# Shaping a minibinder for phytanoyl-CoA dioxygenase domain-containing protein 1

The binder covers an exposed strand edge on phytanoyl-CoA dioxygenase domain-containing protein 1, along with nearby aromatic side chains and flanking loops. The 73-residue minibinder pairs its fourth strand with that edge and rests two helices alongside. All structures and binding effects here are computed, not measured.

Target sequence: MQALARSLGLQMPVVLQSMYIFKQPHFGGEVSPHQDASFLYTEPLGRVLGMWIAVEDATLGNGCLWFIPGSHTSGVSRRMIRAPAGSVPCTSFLGSEPIRDNRLFVPTPVRRGTLVLIHGEVVHKSEQNLSDQSRQAYTFHLMEAADTVWSPENWLQPTAELPFPPLYT

Starting binder: RLWEFLLKSKKPMSKASLKKYEKVLKEISKRLGTEFKIVKKHERGLLVEDEQGRLRVFIYDKEFNDYMLYFNQ

Co-folded model of the target and the binder:
């Protein structure tokens, strides 16, 4: 992972979050169209990179990723922000997700072990898993911390006890 | 923290939901080659502990419609 980040020219990448995604056979639902930077907002934009690793083959039948090519160039359509302390719900959105023509989405089936790089502002989704097989993926979100401001309005915040760890050792 | 956010709900996890979470957790455990112990149960997810004693949040994420095991909490 570090060698790839260096080849991409990242100077001070930090790990924002990492997670294992399990899309259940038959019942794993679609993930509606979104941009990761709506949740992981930085100033300037363009500082967030998703790393998506196929733990199993990702196919049209089990819920592979779909992207709108070129959609990363127009900023984000909405932001999820932390609501004031004590509020219910604890988060809200500034802006709204537009309804997009589904024909703009291009499917990205990949083999097990493939790494898919996801620009923070690219519009992407996945479809329902209609197959008998799970679709599992291991994901990280990186931020280039050099000359970057992590928004204090983001729900996810680092603390002294749980800082965003540097990728480079 | 994500788990602290989940604790604000007062509802316990149903037995049916727990079965679904346990089934998925077992499959993740098999793929990752590590065991998880359930530490706490909540209607919106589980707090689990890996073999190194690290706490992880395991939820069904309604925004993304997937089960997710978060590592950096």
């Amino acid at each position: 992972m570090q060698a790839l980040a260096r080849s991409l020219g990242l100077q001070m990448p930090v790990v924002l979050q990492s997670m294992y995604i399990f899309k259940q056979p038959h019942f794993g639902g679609e993930v509606s169209p979104h941009q990761d930077a709506s949740f992981l907002y930085t100033e300037p934009l363009g500082r967030v990179l998703g790393m998506w690793i196929a733990v199993e083959d990702a196919t049209l039948g089990n819920g592979c990723l779909w992207f709108i090519p070129g959609s990363h160039t127009s900023g984000v359509s909405r932001r999820m922000i932390r609501a004031p302390a004590g509020s219910v719900p604890c988060t809200s959105f500034l802006g709204s997700e537009p309804i997009r023509d589904n024909r703009l989405f291009v499917p990205t089936p990949v083999r097990r072990g493939t790494l898919v790089l996801i620009h923070g502002e690219v519009v992407h989704k996945s479809e329902q898993n209609l197959s008998d097989q799970s679709r599992q993926a291991y994901t990280f979100h990186l931020m280039e911390a050099a000359d970057t401001v992590w928004s204090p309005e983001n729900w996810l915040q680092p603390t002294a006890e749980l800082p965003f760890p540097p990728l480079y050792t | 923290r994500l788990w602290e956010f989940l604790l604000k709900s007062k509802k316990p996890m149903s037995k049916a939901s727990l079965k679904k979470y346990e089934k998925v957790l077992k499959e993740i455990s098999k793929r990752l080659g590590t065991e998880f112990k359930i530490v706490k149960k909540h209607e919106r997810g589980l707090l689990v502990e890996d073999e190194q004693g690290r706490l992880r949040v395991f939820i069904y994420d309604k925004e993304f419609n997937d089960y997710m095991l978060y590592f950096n909490q």

Each design is compared with the parent, the best design so far. Target residues are labelled as such; all others are the binder's.

## Design 1: Trp3 to Arg, Glu27 to Gly, Arg31 to Lys

Q: Is this trio neutral as far as binding goes?

A: No, it's predicted to be beneficial, and it becomes the parent. In the first helix, Arg3 reaches target Leu162, whereas tryptophan has no lasting partner. In the second, Gly27 largely gives up target Phe22. Lys31 keeps the salt bridge to target Glu56, adds target Gln136 and avoids arginine's closeness to target Arg112. Reduced charge repulsion may help, but no replacement is tested alone.

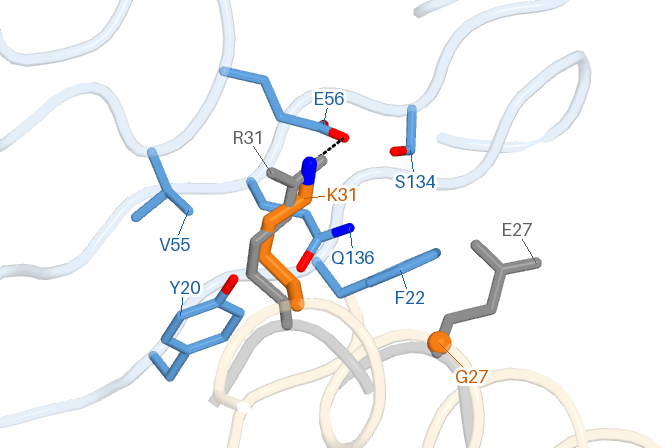
Arg31 to Lys and Glu27 to Gly near target Phe22, Glu56 and Gln136, with old side chains gray, new ones orange and target residues blue. The close-ups each come from a single predicted structure, whose polar contacts are dashed; the discussion ignores those that don't recur across predictions.

## Design 2: Phe71 to Asn

Q: Does the Asn71 variant bind more tightly than the parent?

A: No; predicted binding is weaker. Just past the fourth strand, Phe71 nestles against target Ser18, Met19, Tyr20 and Tyr138. Asparagine keeps the backbone hydrogen bond to target Ser18 and adds another to that residue, which apparently cannot repay the lost aromatic packing.

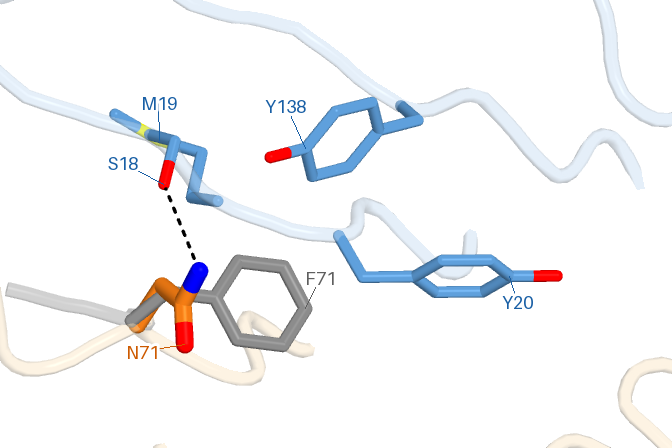
Phe71 to Asn beside target Ser18, Met19, Tyr20 and Tyr138.

## Design 3: Phe71 to Arg, Gln73 to Asn

Q: Does this pair improve binding, or is it a liability?

A: It's a severe predicted liability. No reliable pose emerges, so the new contacts are unknown. Arginine puts charge where a nonpolar ring fits, and the shorter Asn73 may miss glutamine's hydrogen bond to target Gln17.

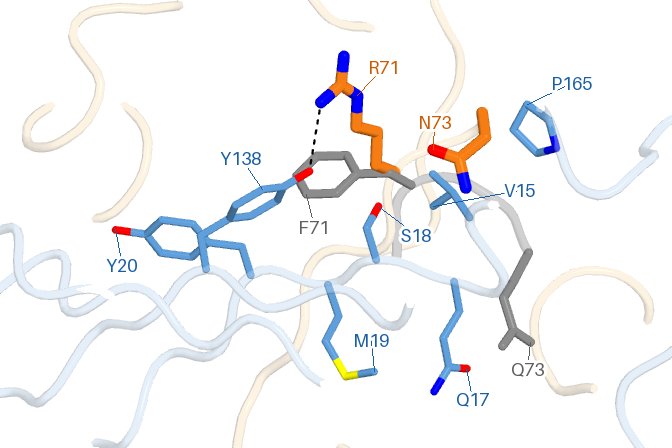
Phe71 to Arg and Gln73 to Asn near target Gln17, Tyr20 and Tyr138.

## Design 4: Asn65 to Val, Asp66 to Pro, Tyr70 to Ile

Q: Give me a call on these replacements: keep, cut, or indifferent?

A: Cut; modelled binding worsens greatly, and the binder's placement is uncertain. In the parent's pairing strand, Asn65 hydrogen-bonds to target Gly29 and Glu30, Asp66 forms a salt bridge with target Lys23, and Tyr70 covers target Met19. Proline lacks a backbone NH and could distort this strand, though all three replacements may contribute.

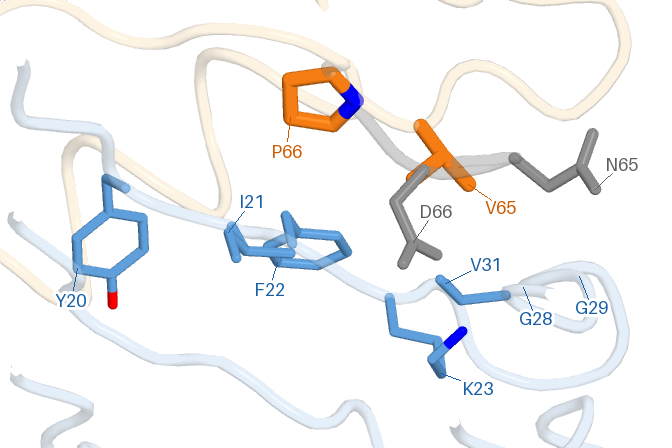
Asp66 to Pro and Asn65 to Val, laid onto the parent's pose, near target Lys23 and Gly29.

## Design 5: Leu32 to Gly, Met68 to Phe, Gln73 to Tyr

Q: Is this set positive, negative, or null for affinity?

A: Strongly negative, by prediction. Gly32 loses leucine's contact with target Tyr20 and may loosen the second helix. Tyr73 drops the hydrogen bond to target Gln17. Phe68 keeps target Ile21 and adds target Met19, apparently too little to compensate.

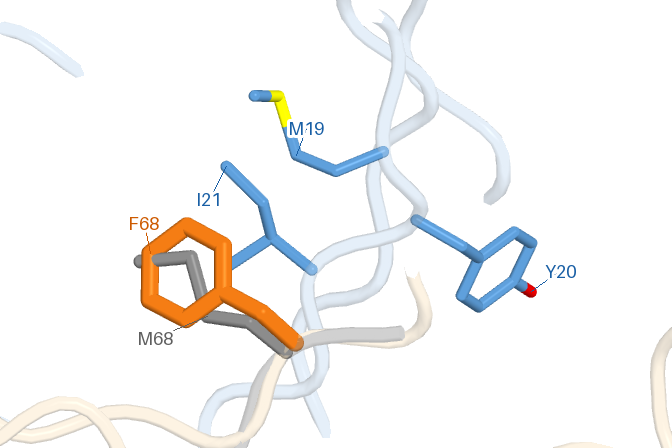
Met68 to Phe beside target Met19, Tyr20 and Ile21.

## Design 6: Lys31 to Arg, Asp66 to Tyr, Asn72 to Tyr

Q: Is this combination neutral for binding?

A: No, it's computed to be highly detrimental. Arg31 again brings positive charge near target Arg112. Tyr66 reaches target Val31 but forfeits the salt bridge to target Lys23, and Tyr72 loses the hydrogen bond to the backbone of target Leu16. These polar costs may outweigh the added packing.

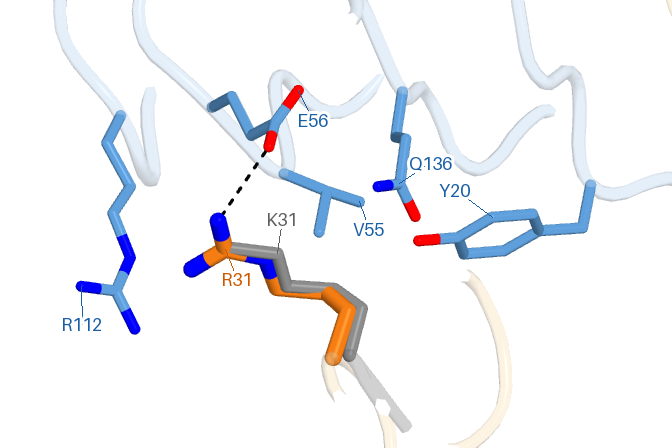
Lys31 to Arg near target Glu56, Arg112 and Gln136.

## Design 7: Arg1 to Tyr, Phe64 to Tyr, Phe71 to Gln

Q: Does this variant hold the target more tightly than the parent?

A: No; predicted binding is far weaker, with no dependable pose. The parent's Arg1 hydrogen-bonds to the backbone of target Gln157 and Leu162, while Phe64 lies against target Val31, His34 and Phe39. Either site could suffer, and polar Gln71 recalls the loss with asparagine.

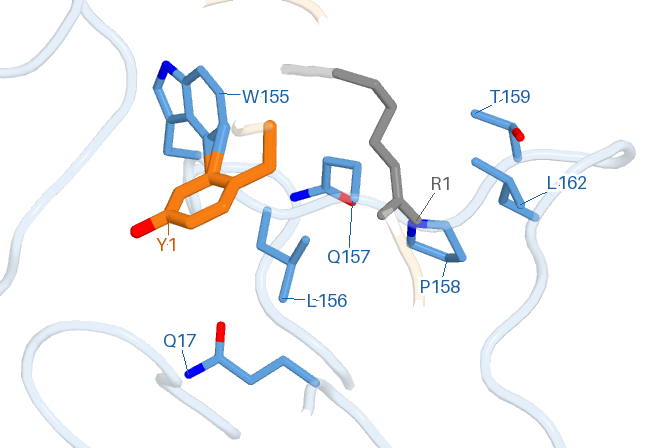
Arg1 to Tyr near target Gln157 and Leu162.

## Design 8: Phe71 to Ile

Q: Does Ile71 improve binding, or is it a liability?

A: It's a predicted liability. Isoleucine preserves the backbone hydrogen bond and the packing with target Ser18, Met19 and Tyr138, but misses target Tyr20. Elsewhere, Arg1 lets go of target Leu162. Hydrophobicity alone seems insufficient at position 71; the ring's reach probably matters.

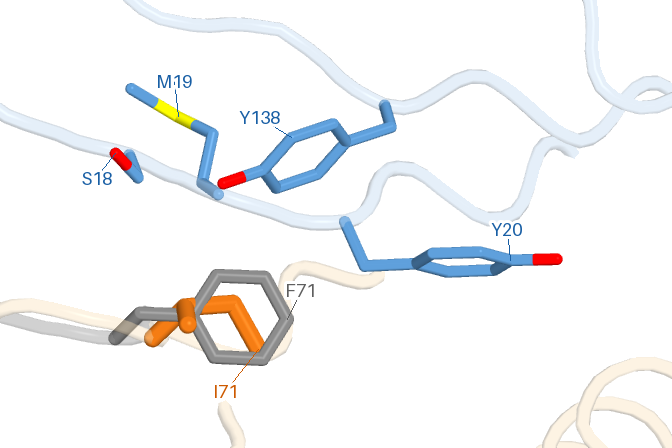
Phe71 to Ile beside target Met19, Tyr20 and Tyr138.

## Design 9: Arg1 to Ala, Leu69 to Gly

Q: What's the call on this pair: keep, cut, or indifferent?

A: Cut; expected binding falls sharply, and the binder cannot be placed reliably. Alanine lacks arginine's reach toward the target loop. Leu69 pairs its backbone with target Tyr20, and flexible glycine may destabilize that stretch of strand.

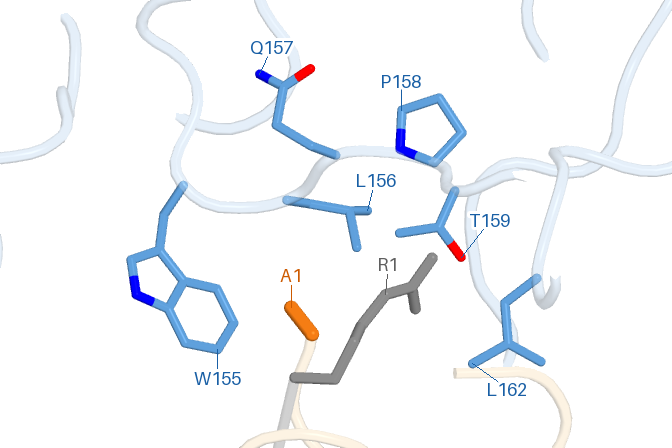
Arg1 to Ala near target Leu156, Gln157 and Leu162.

## Design 10: Arg1 to Lys, Arg3 to Tyr, Leu32 to Tyr

Q: How does this trio rate for affinity: positive, negative, or null?

A: Very negative, the prediction suggests. Lys1 keeps the charge but loses arginine's hydrogen bonds and only grazes target Leu162, a contact Tyr3 also fails to hold. Tyr32 still meets target Tyr20, so the loosened N-terminus is a plausible cause.

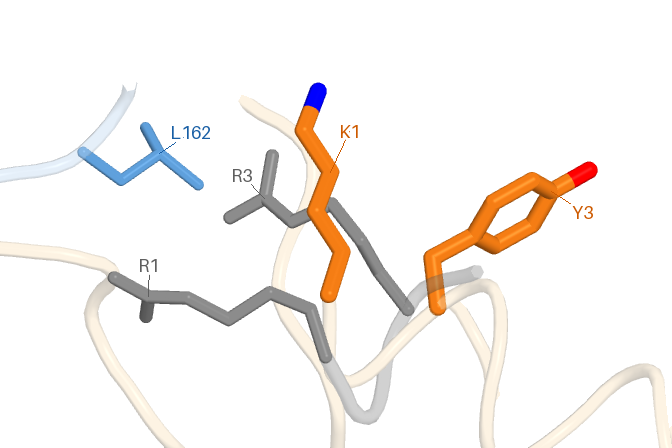
Arg1 to Lys and Arg3 to Tyr near target Leu162, with the parent laid onto the new pose.

## Design 11: Gly27 to Val, Met68 to Phe

Q: Is this a neutral change as far as binding goes?

A: Yes, about neutral in the prediction, so the parent stays. Val27 restores packing against target Phe22, and Phe68 adds target Met19. Meanwhile, contacts with target Gln24, Gln136 and His34 are lost elsewhere, so gains and losses may cancel.

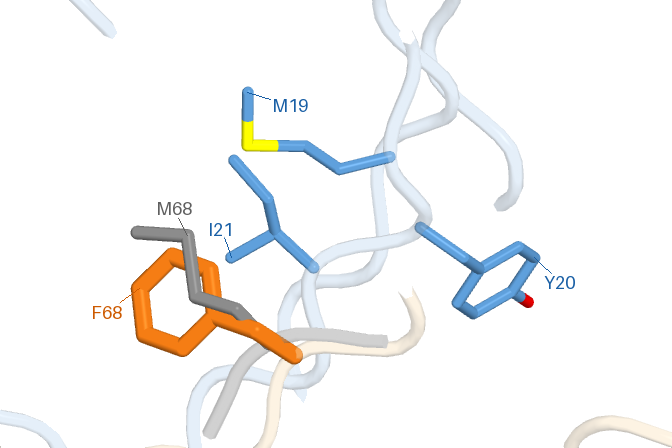
Met68 to Phe with target Met19, Tyr20 and Ile21.

## Design 12: Phe5 to Glu

Q: Does the Glu5 variant bind more tightly than the parent?

A: Yes, it is predicted to bind more tightly and becomes the parent. Phe5, in the first helix, has had no stable target contact since Design 1. Glutamate rests against target Trp155 and hydrogen-bonds to it. Tryptophan's ring NH can donate to a carboxylate but forms no comparable bond with phenylalanine, which may explain the gain.

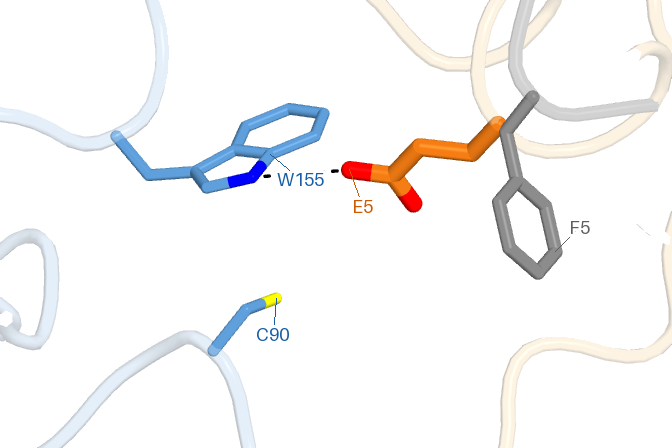
Phe5 to Glu beside target Cys90 and Trp155.

## Design 13: Arg1 to Met, Ile28 to Ala

Q: Do these replacements improve binding, or are they a liability?

A: They're a modelled liability. Met1 still touches target Leu156 and Leu162 but cannot donate arginine's side-chain hydrogen bonds. In the second helix, the smaller Ala28 keeps target Phe22 and loses target Tyr20. Either loss could be responsible.

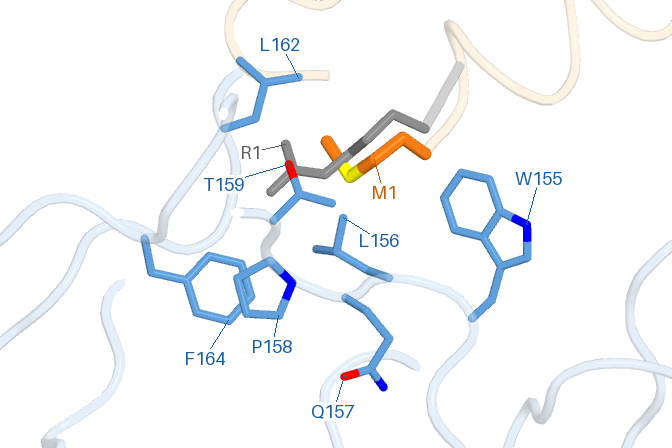
Arg1 to Met near target Leu156, Gln157 and Leu162.

## Design 14: Glu5 to Gln, Tyr67 to Ser

Q: Give me a call on this pair: keep, cut, or indifferent?

A: Cut; computed binding is much worse. Uncharged Gln5 loses the hydrogen bond to target Trp155. Ser67 maintains backbone pairing with target Phe22 but lacks the ring that covers target Gln24, suggesting that the strand needs side-chain support too.

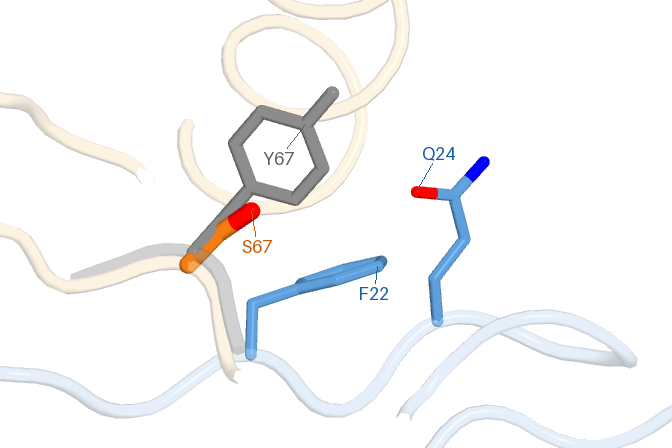
Tyr67 to Ser beside target Phe22 and Gln24.

## Design 15: Gln73 to Leu

Q: Is Leu73 positive, negative, or null for affinity?

A: Strongly negative, most likely, judging by the model. At the C-terminus, nonpolar leucine cannot make glutamine's hydrogen bond to target Gln17 and merely brushes target Leu162. Arg1 also loses its hold on target Gln157 and Leu162, hinting that the binder's two ends support each other.

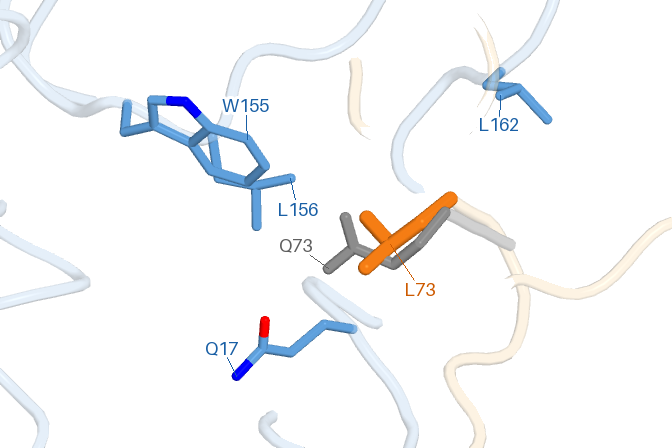
Gln73 to Leu near target Gln17 and Leu162.

## Design 16: Glu63 to Ile, Asp66 to Asn

Q: Is this pair neutral for binding?

A: No, it's predicted to be beneficial, and both replacements carry forward. In the loop before the pairing strand, Ile63 keeps contact with target Phe39 but loses a salt bridge to target Arg78. Asn66 gives up target Ile21 and the salt bridge to target Lys23, gaining a hydrogen bond to the backbone of target Gly29. That bond, or a more hydrophobic partner for target Phe39, may outweigh the lost ion pairs.

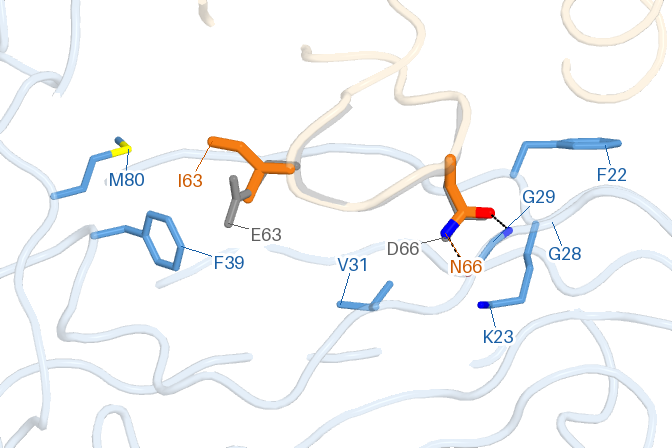
Asp66 to Asn and Glu63 to Ile near target Lys23, Gly29 and Phe39.

## Design 17: Glu5 to Asp, Gln73 to Ala

Q: Does this variant bind more tightly than the parent?

A: No; predicted binding is far weaker. Glu5 only skims target Trp155 in this parent, and Asp5 does likewise. Ala73 loses the hydrogen bond to target Gln17, while Arg1, Arg3 and Asn72 also shed contacts. Given Design 15, position 73 is the likelier cause, though it is not isolated here.

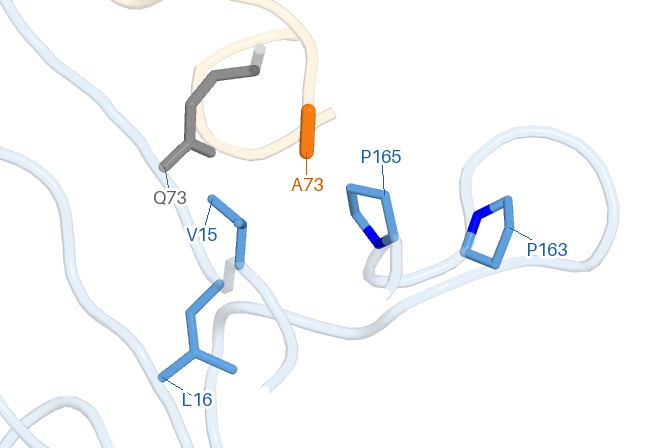
Gln73 to Ala near target Val15, Leu16, Pro163 and Pro165, with the parent laid onto the new pose.

## The replacements carried forward

Design 16 is the best overall, with far better predicted binding than the start. It carries Trp3 to Arg, Phe5 to Glu, Glu27 to Gly, Arg31 to Lys, Glu63 to Ile and Asp66 to Asn.

Final binder: RLREELLKSKKPMSKASLKKYEKVLKGISKKLGTEFKIVKKHERGLLVEDEQGRLRVFIYDKIFNNYMLYFNQ

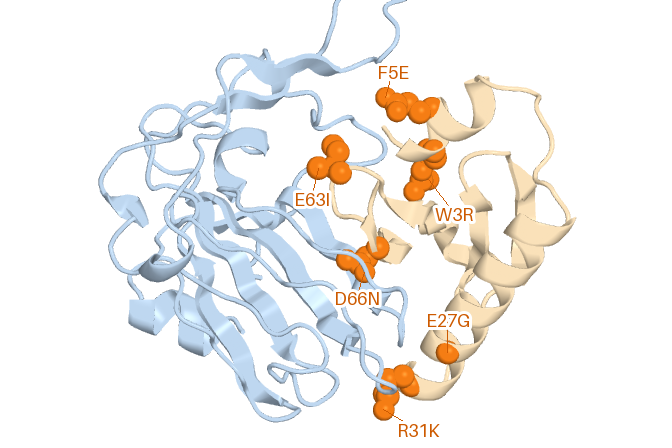
The final complex, with the target pale blue, the binder pale orange and side chains that differ from the start as orange spheres.

## What this target wants

The predictions favor unbroken backbone pairing from Asn65, Tyr67, Leu69 and Phe71 to target Gly29, Phe22, Tyr20 and Ser18. Single replacements give the clearest side-chain preferences: an aromatic ring at 71, a hydrogen-bonding glutamine at 73, and glutamate over phenylalanine at 5, although its bond to target Trp155 does not persist in the final design.

Less directly, combined replacements favor arginines at 1 and 3 near target Leu162, lysine at 31 beside target Glu56, aliphatic side chains at 28, 32 and 63 against the target's aromatic rings, and asparagine at 66. The predictions argue against proline or glycine in the pairing strand, polar or smaller residues at 71, and stripping hydrogen-bonding groups from either end of the binder.